User: The target is a YheU family protein from Gammaproteobacteria: MEVPAANLAPETLRAIIESYIVREGTDYGEADYSLDNKVDQVKRQLERGEVLLMWDEVLESCNLITKAQWQRYLAESKAE

The starting design is an antibody Fv: VH: QITLKESGPTLVKPTQTLTLTCTFSGFSLSTIFAGVSWIRQPPGKALEWLASINWEDDKNYNPSLKSRLTVTKDTSKNQVVLTMTNMDPVDTATYYCARDTFIIFVYWGQGTLVTVSS VL: DIQMTQSPSSLSTSVGDRVTITCRASQDVVFMVAWYQQKPGKAPKLLIYDTSNLFSGVASRFSGSGSGTDFTFTISSLQPEDVATYFCQQYLYSPTTFGQGTKLEIK

The two are predicted to dock like this:
């Protein structure tokens, strides 16, 4: 179930985004990077609908998925 | 209410192959973010992660055991199966399956003790 | 493999006392650390994930902090039902690895 990002407090949204970046990223301290810049990139992706904020019923919290992953998931579920 | 239960043999002889089945209810492995992992705990020792499989059918194995492990799922039966070859007495442990999100183990089965002995 | 080293290995203290357990990772794991409670003969129970997030339904006396390689788990006021073994887990690098545990008892 998709959750509107506006429903979350800003600090909660940031924590979810940071967790997503760390889980999905592999190069966290080897090259020049800014966590703030990566967070801003994900926020823009959320605004453009390229990344979706979804409810994780097991953790009882929100997680992120790409729109492409979600569309593939929906297509595979429907074909089954 | 999410439940998981491990089933399989409790006694295995050295060199044999262990096959364990995790049967679960209250979720499906087609659920977004859903994963199931196998974790073992030798008596009195730390937990050791073995393998995982998720909603996208991504399979991951502990590198130290990868040549001995296979994990598969049957989404229609709500089952995940672990196969571990060439069992040895050091593999004696309680084996758990757990429902995870990104390798955070939220719901666990009760565990099954597997003893490897002649 | 990332080694998770817990301290202390055991602890005996009184009801109402503050309990602190530490976990040190052999490499930087950012904040990808969870804490579990395990009672004898039972499966582990998730308490905290991503260093400091309380899992739903977990009592507020439990907390976590830290970053990088050094992580701390705290019980603000020990209760009788908190007698258990506690251990940390890092899940940034494969394989995910666990600390060896801290056995907590009441005097």
């Amino acid at each position: 179930m998709e959750v509107p990002a506006a429903n979350l407090a800003p600090e909660t949204l940031r924590a979810i985004i940071e967790s997503y970046i760390v889980r999905e990223g592999t190069d966290y301290g080897e090259a020049d990077y800014s966590l703030d810049n990566k967070v801003d990139q994900v926020k823009r992706q959320l605004e453009r609908g390229e990344v979706l904020l979804m409810w994780d019923e097991v953790l009882e919290s929100c997680n992120l998925i790409t729109k492409a992953q979600w569309q593939r998931y929906l297509a595979e579920s429907k074909a089954e | 209410q999410i439940t998981l239960k491990e089933s399989g043999p409790t006694l295995v002889k050295p060199t044999q192959t262990l096959t364990l089945t995790c049967t679960f209810s209250g979720f499906s492995l087609s659920t977004i973010f859903a994963g199931v992992s196998w974790i073992r705990q030798p008596p009195g020792k730390a937990l050791e992660w073995l393998a995982s499989i998720n909603w996208e059918d991504d399979k991951n194995y502990n590198p130290s055991l990868k040549s001995r492990l296979t994990v598969t799922k049957d989404t229609s039966k709500n089952q995940v199966v672990l196969t571990m070859t060439n069992m040895d007495p050091v593999d004696t442990a309680t084996y758990y399956c757990a429902r995870d999100t990104f390798i955070i183990f939220v719901y666990w089965g009760q565990g099954t003790l597997v003893t490897v002995s002649s | 493999d990332i080694q998770m080293t817990q301290s202390p290995s055991s602890l005996s203290t009184s009801v109402g006392d503050r309990v602190t357990i530490t976990c040190r990772a052999s490499q930087d794991v950012v904040f990808m650390v969870a804490w579990y409670q395990q009672k004898p003969g039972k499966a582990p129970k998730l308490l905290i994930y991503d260093t400091s997030n309380l899992f739903s339904g977990v009592a507020s006396r439990f907390s976590g902090s830290g970053s990088g390689t050094d992580f701390t788990f705290t019980i603000s006021s020990l209760q009788p039902e908190d007698v258990a073994t506690y251990f940390c887990q890092q899940y940034l690098y494969s394989p995910t690895t666990f600390g060896q545990g801290t056995k907590l008892e009441i005097k």

How does it sit on the target?

Reply: All structures and binding changes described here are computed, with none measured. Numbering runs sequentially along each chain.

Heavy-chain Ile32 and Phe33 in CDR-H1 cover a hydrophobic patch around target Met54 and Ile65. CDR-H3, with light-chain Tyr49 and Phe55, surrounds the target loop carrying Val58 and Leu59. CDR-L1 lies against the target helix bearing Ser19, Val22 and Arg23. This is the first working design.

User: What does light-chain Asn53→Lys do?

Reply: Predicted affinity is essentially unchanged. This CDR-L2 asparagine has no consistent target contact, and lysine only grazes target Ala15. The substitution is not kept.

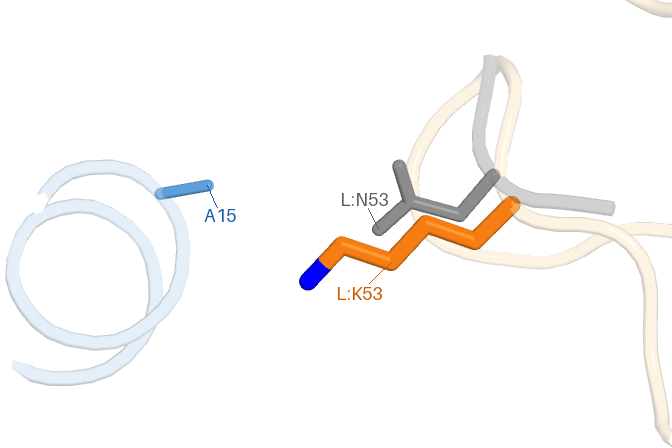
Light-chain Asn53→Lys near target Ala15, with the old side chain gray, the new one orange and target residues blue. Only one of the repeated predictions is pictured each time, with dashes for its possible hydrogen bonds; the text counts only contacts that most of the models share.

User: And heavy-chain Val106→Pro together with light-chain Asn53→Lys?

Reply: That gives a large predicted loss. Heavy-chain Val106 rests against target Val58, and the variant has no reliable modelled placement. Since the lysine alone is neutral, proline is the likely cause, perhaps by constraining the CDR-H3 backbone.

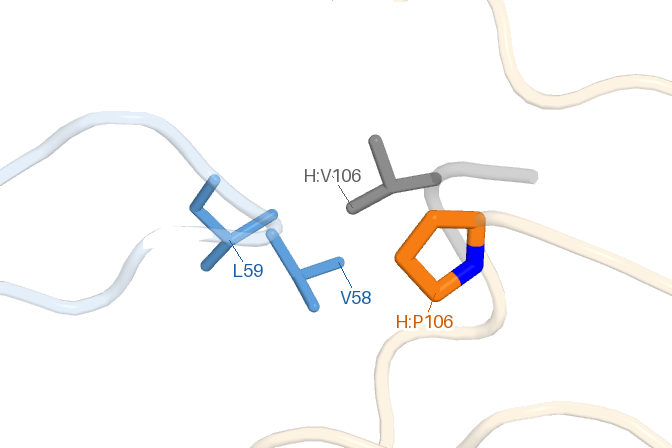
Heavy-chain Val106→Pro with target Val58 and Leu59.

User: What about heavy-chain Ile32→Leu and Phe102→His?

Reply: Predicted affinity holds about level. Leucine covers the same target residues as isoleucine: Met54, Ile65, Trp70 and Tyr73. Histidine keeps a ring against target Arg23 and replaces packing on target Asn63 with a hydrogen bond. The working design stays as it is.

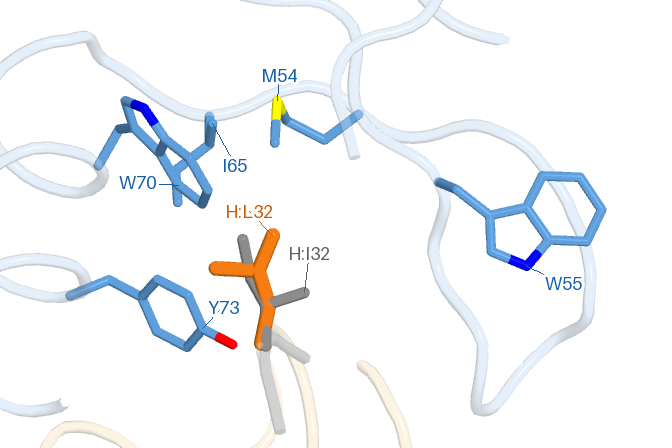
Heavy-chain Ile32→Leu among target Met54, Ile65, Trp70 and Tyr73.

User: Suppose heavy-chain Phe102→His comes with heavy-chain Val106→Ala.

Reply: Predicted affinity decreases. The original residues touch target Arg23, Asn63 and Val58, but the variant's placement is uncertain. Histidine is tolerated in the previous pairing, so alanine may be too small to cover target Val58, though neither substitution is tested alone.

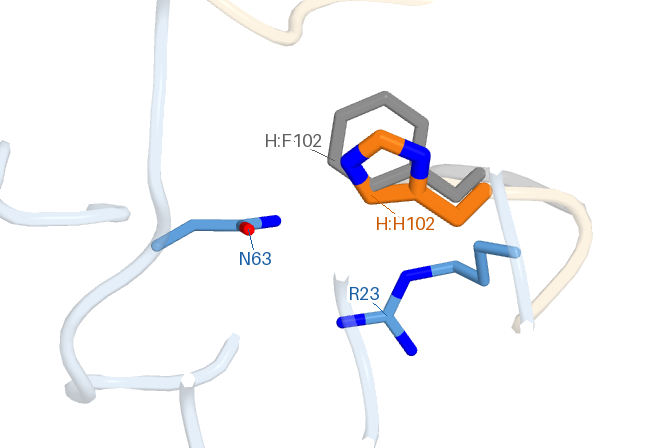
Heavy-chain Phe102→His beside target Arg23 and Asn63.

User: How do heavy-chain Tyr107→Trp and light-chain Val30→Leu fare?

Reply: They bring a large predicted loss. The tyrosine lies against target Val58 and the valine against target Val22. Both replacements are bulkier and might crowd these contacts, but no dependable complex emerges to show whether either does.

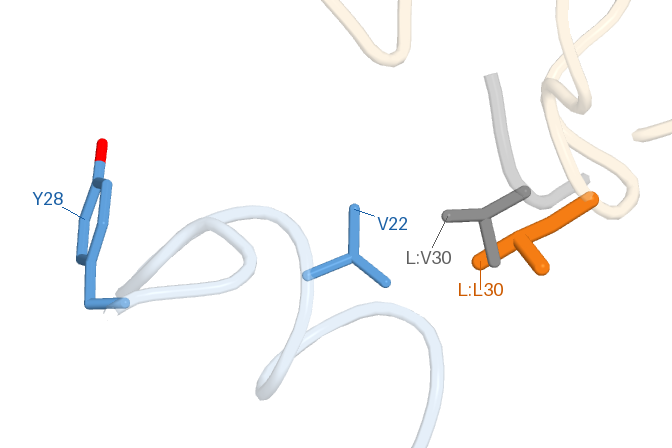
Light-chain Val30→Leu with target Val22 and Tyr28.

User: What happens with heavy-chain Ser30→Arg?

Reply: There is no appreciable predicted change. Serine only brushes target Tyr73, whereas arginine makes a backbone hydrogen bond to it and a salt bridge with target Glu80. That glutamate ends the chain, where flexibility and water may make an ion pair worth little. Serine stays.

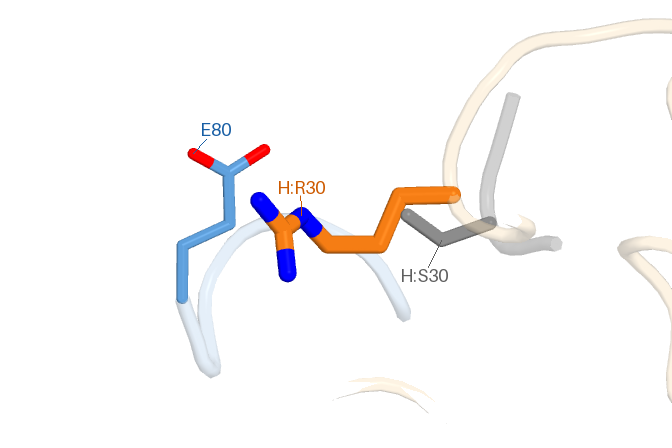
Heavy-chain Ser30→Arg with target Glu80.

User: And heavy-chain Phe33→Arg with light-chain Tyr49→His?

Reply: Predicted affinity decreases sharply. The phenylalanine spans target Met54, Asp56, Asn63, Leu64 and Ile65, while the framework tyrosine meets target Leu59. The variant cannot be placed with confidence. Burying a charge on that largely nonpolar strand surface is plausibly costly, although the histidine may contribute too.

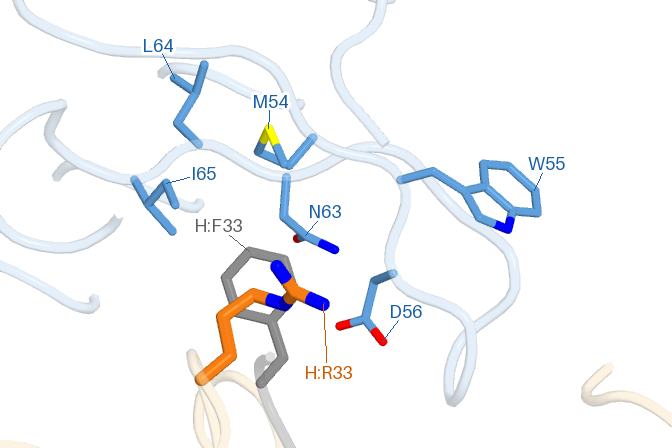
Heavy-chain Phe33→Arg with target Met54, Asp56, Asn63, Leu64 and Ile65.

User: What does heavy-chain Phe102→Leu do alone?

Reply: It causes a predicted loss. Phenylalanine lies against target Arg23 and Asn63, while leucine leaves the binding arrangement unresolved. Given the earlier tolerance of histidine, this site may prefer a flat ring, which can stack against arginine, to hydrophobicity alone.

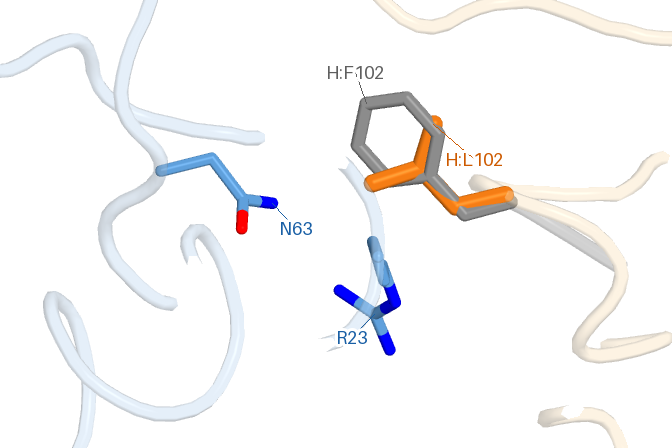
Heavy-chain Phe102→Leu beside target Arg23 and Asn63.

User: What about heavy-chain Ile32→Leu with heavy-chain Phe105→Ile?

Reply: This is a predicted gain, and both substitutions enter the working design. Leucine again retains the contacts with target Met54, Ile65, Trp70 and Tyr73. Neither residue at heavy-chain position 105 touches the target consistently, so the contacts do not explain the result. An effect on CDR-H3 shape is possible.

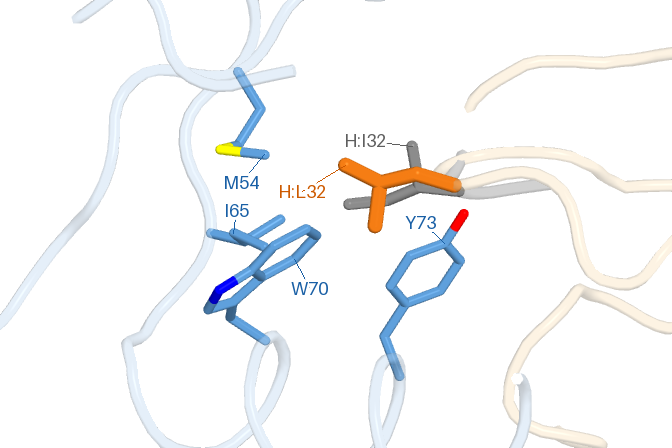
Heavy-chain Ile32→Leu with target Met54, Ile65, Trp70 and Tyr73.

User: From there, what does heavy-chain Thr101→Arg do?

Reply: A large predicted loss follows. Threonine hydrogen-bonds to target Asp56 and nestles against it and target Leu59. Arginine could complement the aspartate's charge, yet it yields no trustworthy complex, suggesting too little room for a long side chain.

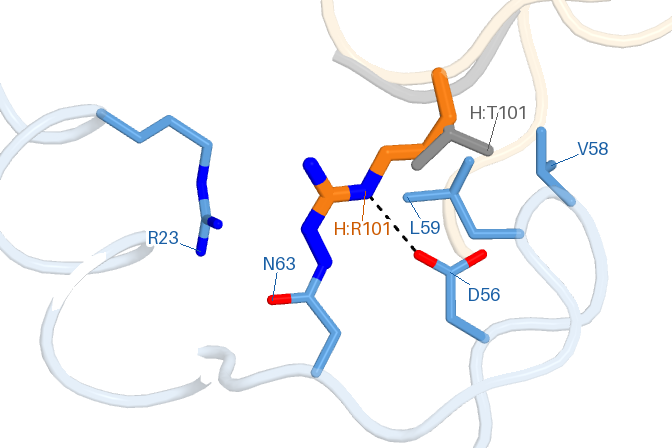
Heavy-chain Thr101→Arg among target Arg23, Asp56, Val58, Leu59 and Asn63.

User: And heavy-chain Ile104→Ser plus light-chain Phe55→Met?

Reply: Predicted affinity decreases greatly. Both original side chains help enclose target Leu59, and the variant's contacts cannot be assigned. A small polar serine and a flexible methionine probably make a poorer hydrophobic pocket, though their effects cannot be separated.

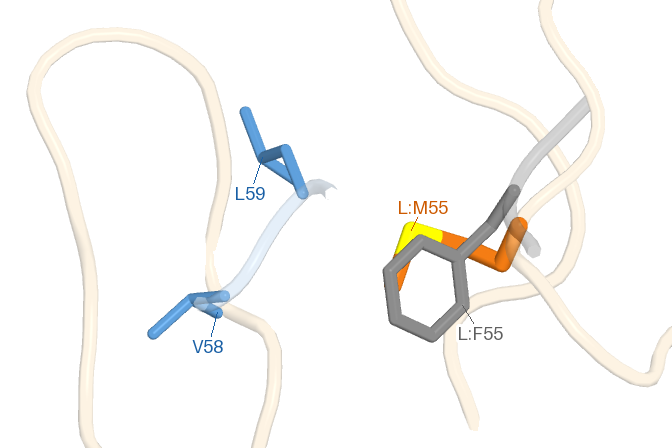
Light-chain Phe55→Met with target Val58 and Leu59.

User: How does heavy-chain Thr101→His fare?

Reply: The predicted loss is large. With no reliable placement, nothing shows histidine replacing threonine's hydrogen bond to target Asp56. As with arginine, hydrogen-bonding ability seems insufficient when the side chain is bigger.

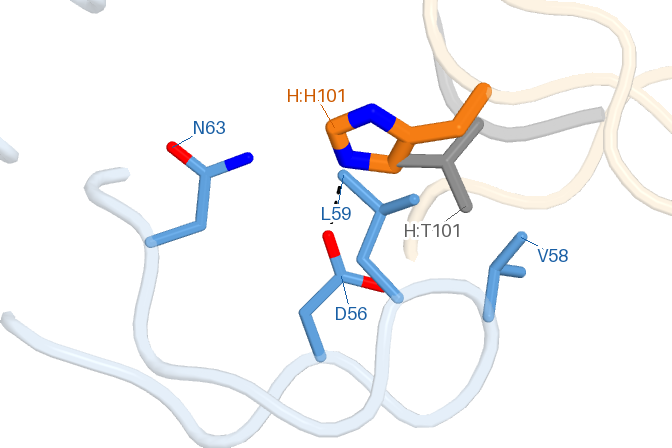
Heavy-chain Thr101→His among target Asp56, Val58, Leu59 and Asn63.

User: What about heavy-chain Phe102→Arg and light-chain Phe31→Leu?

Reply: Together they decrease predicted affinity. Arginine still touches target Arg23 and Asn63, but puts two positive charges close together. Leucine gives up the light-chain ring's contacts with target Glu18, Ser19 and Val22. Repulsion, lost packing or both could be responsible.

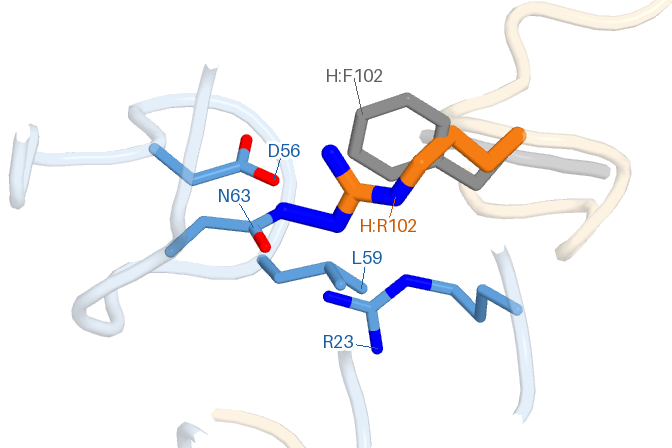
Heavy-chain Phe102→Arg with target Arg23, Asp56, Leu59 and Asn63.

User: And heavy-chain Ile103→Asn with light-chain Met32→Arg?

Reply: Predicted affinity increases, and the working design takes both. Methionine lies against target Val22 and Arg23. Arginine keeps the first contact, drops the second and hydrogen-bonds to target Ser19, which may suit this partly polar helix face. Heavy-chain position 103 has no stable target contact before or after. Nearby, heavy-chain Thr101 gains contact with target Val58, while heavy-chain Tyr107 leaves that valine and hydrogen-bonds to target Glu60. Neither substitution can be credited alone.

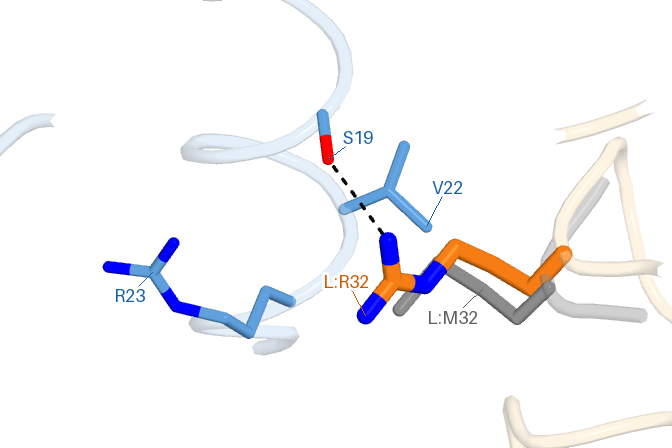
Light-chain Met32→Arg beside target Ser19, Val22 and Arg23.

User: What does heavy-chain Asp100→Tyr do?

Reply: It produces a large predicted loss. Aspartate only skims target Val58, and the variant has no convincing bound arrangement, so direct contacts explain little. Aspartate may support a CDR-H3 shape that a bulky ring disrupts.

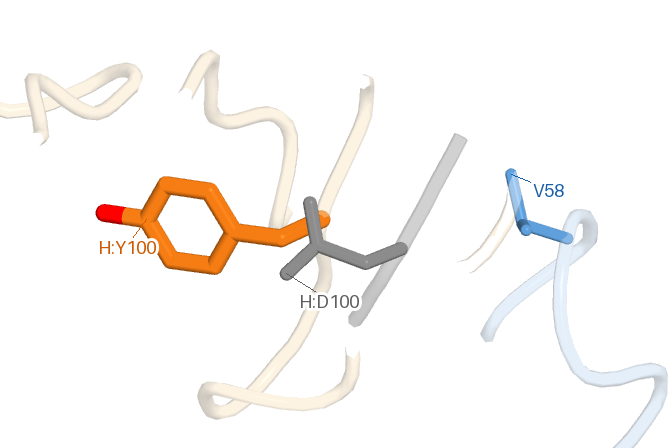
Heavy-chain Asp100→Tyr near target Val58.

User: What about heavy-chain Leu32→Ile and Ile105→Phe, restoring the starting residues?

Reply: Predicted affinity decreases steeply, so the working design keeps heavy-chain Leu32 and Ile105. The restored isoleucine touches the same four target residues, and the phenylalanine has no lasting target contact. The pair appears to matter through fit or loop shape, which the contacts do not reveal.

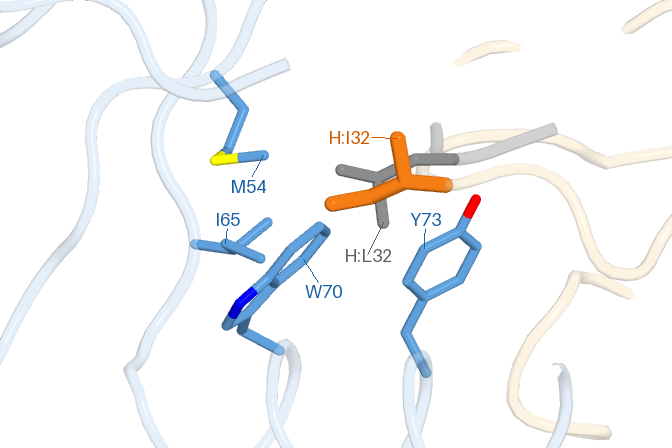
Heavy-chain Leu32→Ile with target Met54, Ile65, Trp70 and Tyr73.

User: And heavy-chain Arg99→Ile?

Reply: The result is a predicted gain, and it is kept. Both residues touch target Val58, but a branched nonpolar side chain plausibly suits valine better than a long charged one. Heavy-chain Tyr107 also returns to target Val58, while heavy-chain Phe33 loses a contact with target Trp55.

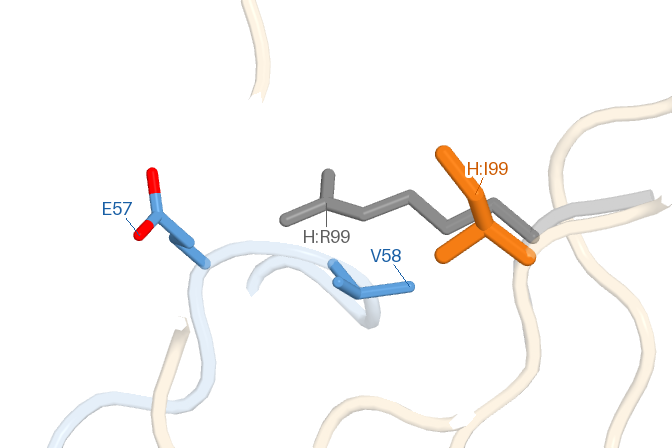
Heavy-chain Arg99→Ile beside target Glu57 and Val58.

User: Which design is best overall?

Reply: This last working design, with a large predicted gain over the start. It carries heavy-chain Ile32→Leu, Arg99→Ile, Ile103→Asn and Phe105→Ile, plus light-chain Met32→Arg, and its interface is modelled with confidence.

Its sequence is: VH: QITLKESGPTLVKPTQTLTLTCTFSGFSLSTLFAGVSWIRQPPGKALEWLASINWEDDKNYNPSLKSRLTVTKDTSKNQVVLTMTNMDPVDTATYYCAIDTFNIIVYWGQGTLVTVSS VL: DIQMTQSPSSLSTSVGDRVTITCRASQDVVFRVAWYQQKPGKAPKLLIYDTSNLFSGVASRFSGSGSGTDFTFTISSLQPEDVATYFCQQYLYSPTTFGQGTKLEIK

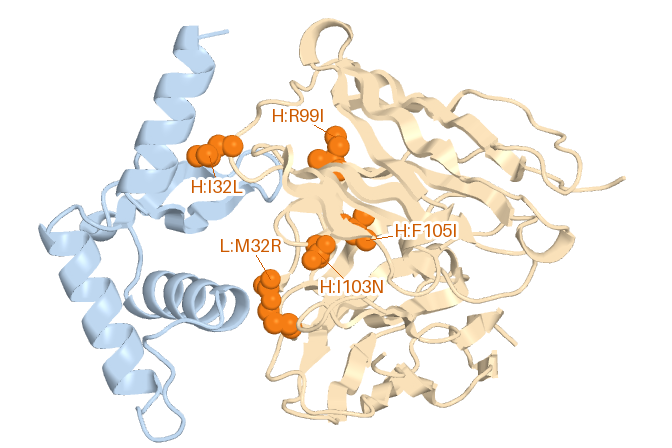
The final complex, with the target pale blue, the binder pale orange and side chains that differ from the start as orange spheres.

User: What does this target want from a binder?

Reply: The predictions favor nonpolar cover for its loop: heavy-chain Ile99, Val106 and Tyr107 around target Val58, and heavy-chain Ile104 with light-chain Tyr49 and Phe55 around target Leu59. Heavy-chain Leu32 and Phe33 suit the hydrophobic patch at target Met54 and Ile65.

They also favor small, polar heavy-chain Thr101 at target Asp56 and a ring at heavy-chain position 102 against target Arg23. Along that helix, light-chain Phe31 supplies packing, while light-chain Arg32 and Asp50 hydrogen-bond to target Ser19. Heavy-chain Asn103 and Ile105 belong to favored pairs despite lacking steady target contacts.

They argue against bulk at heavy-chain positions 100 and 101 and proline at heavy-chain position 106. Less certainly, because the evidence comes from paired substitutions, they disfavor positive charge at heavy-chain positions 33 and 102 and thinner hydrophobic cover around target Val58 and Leu59.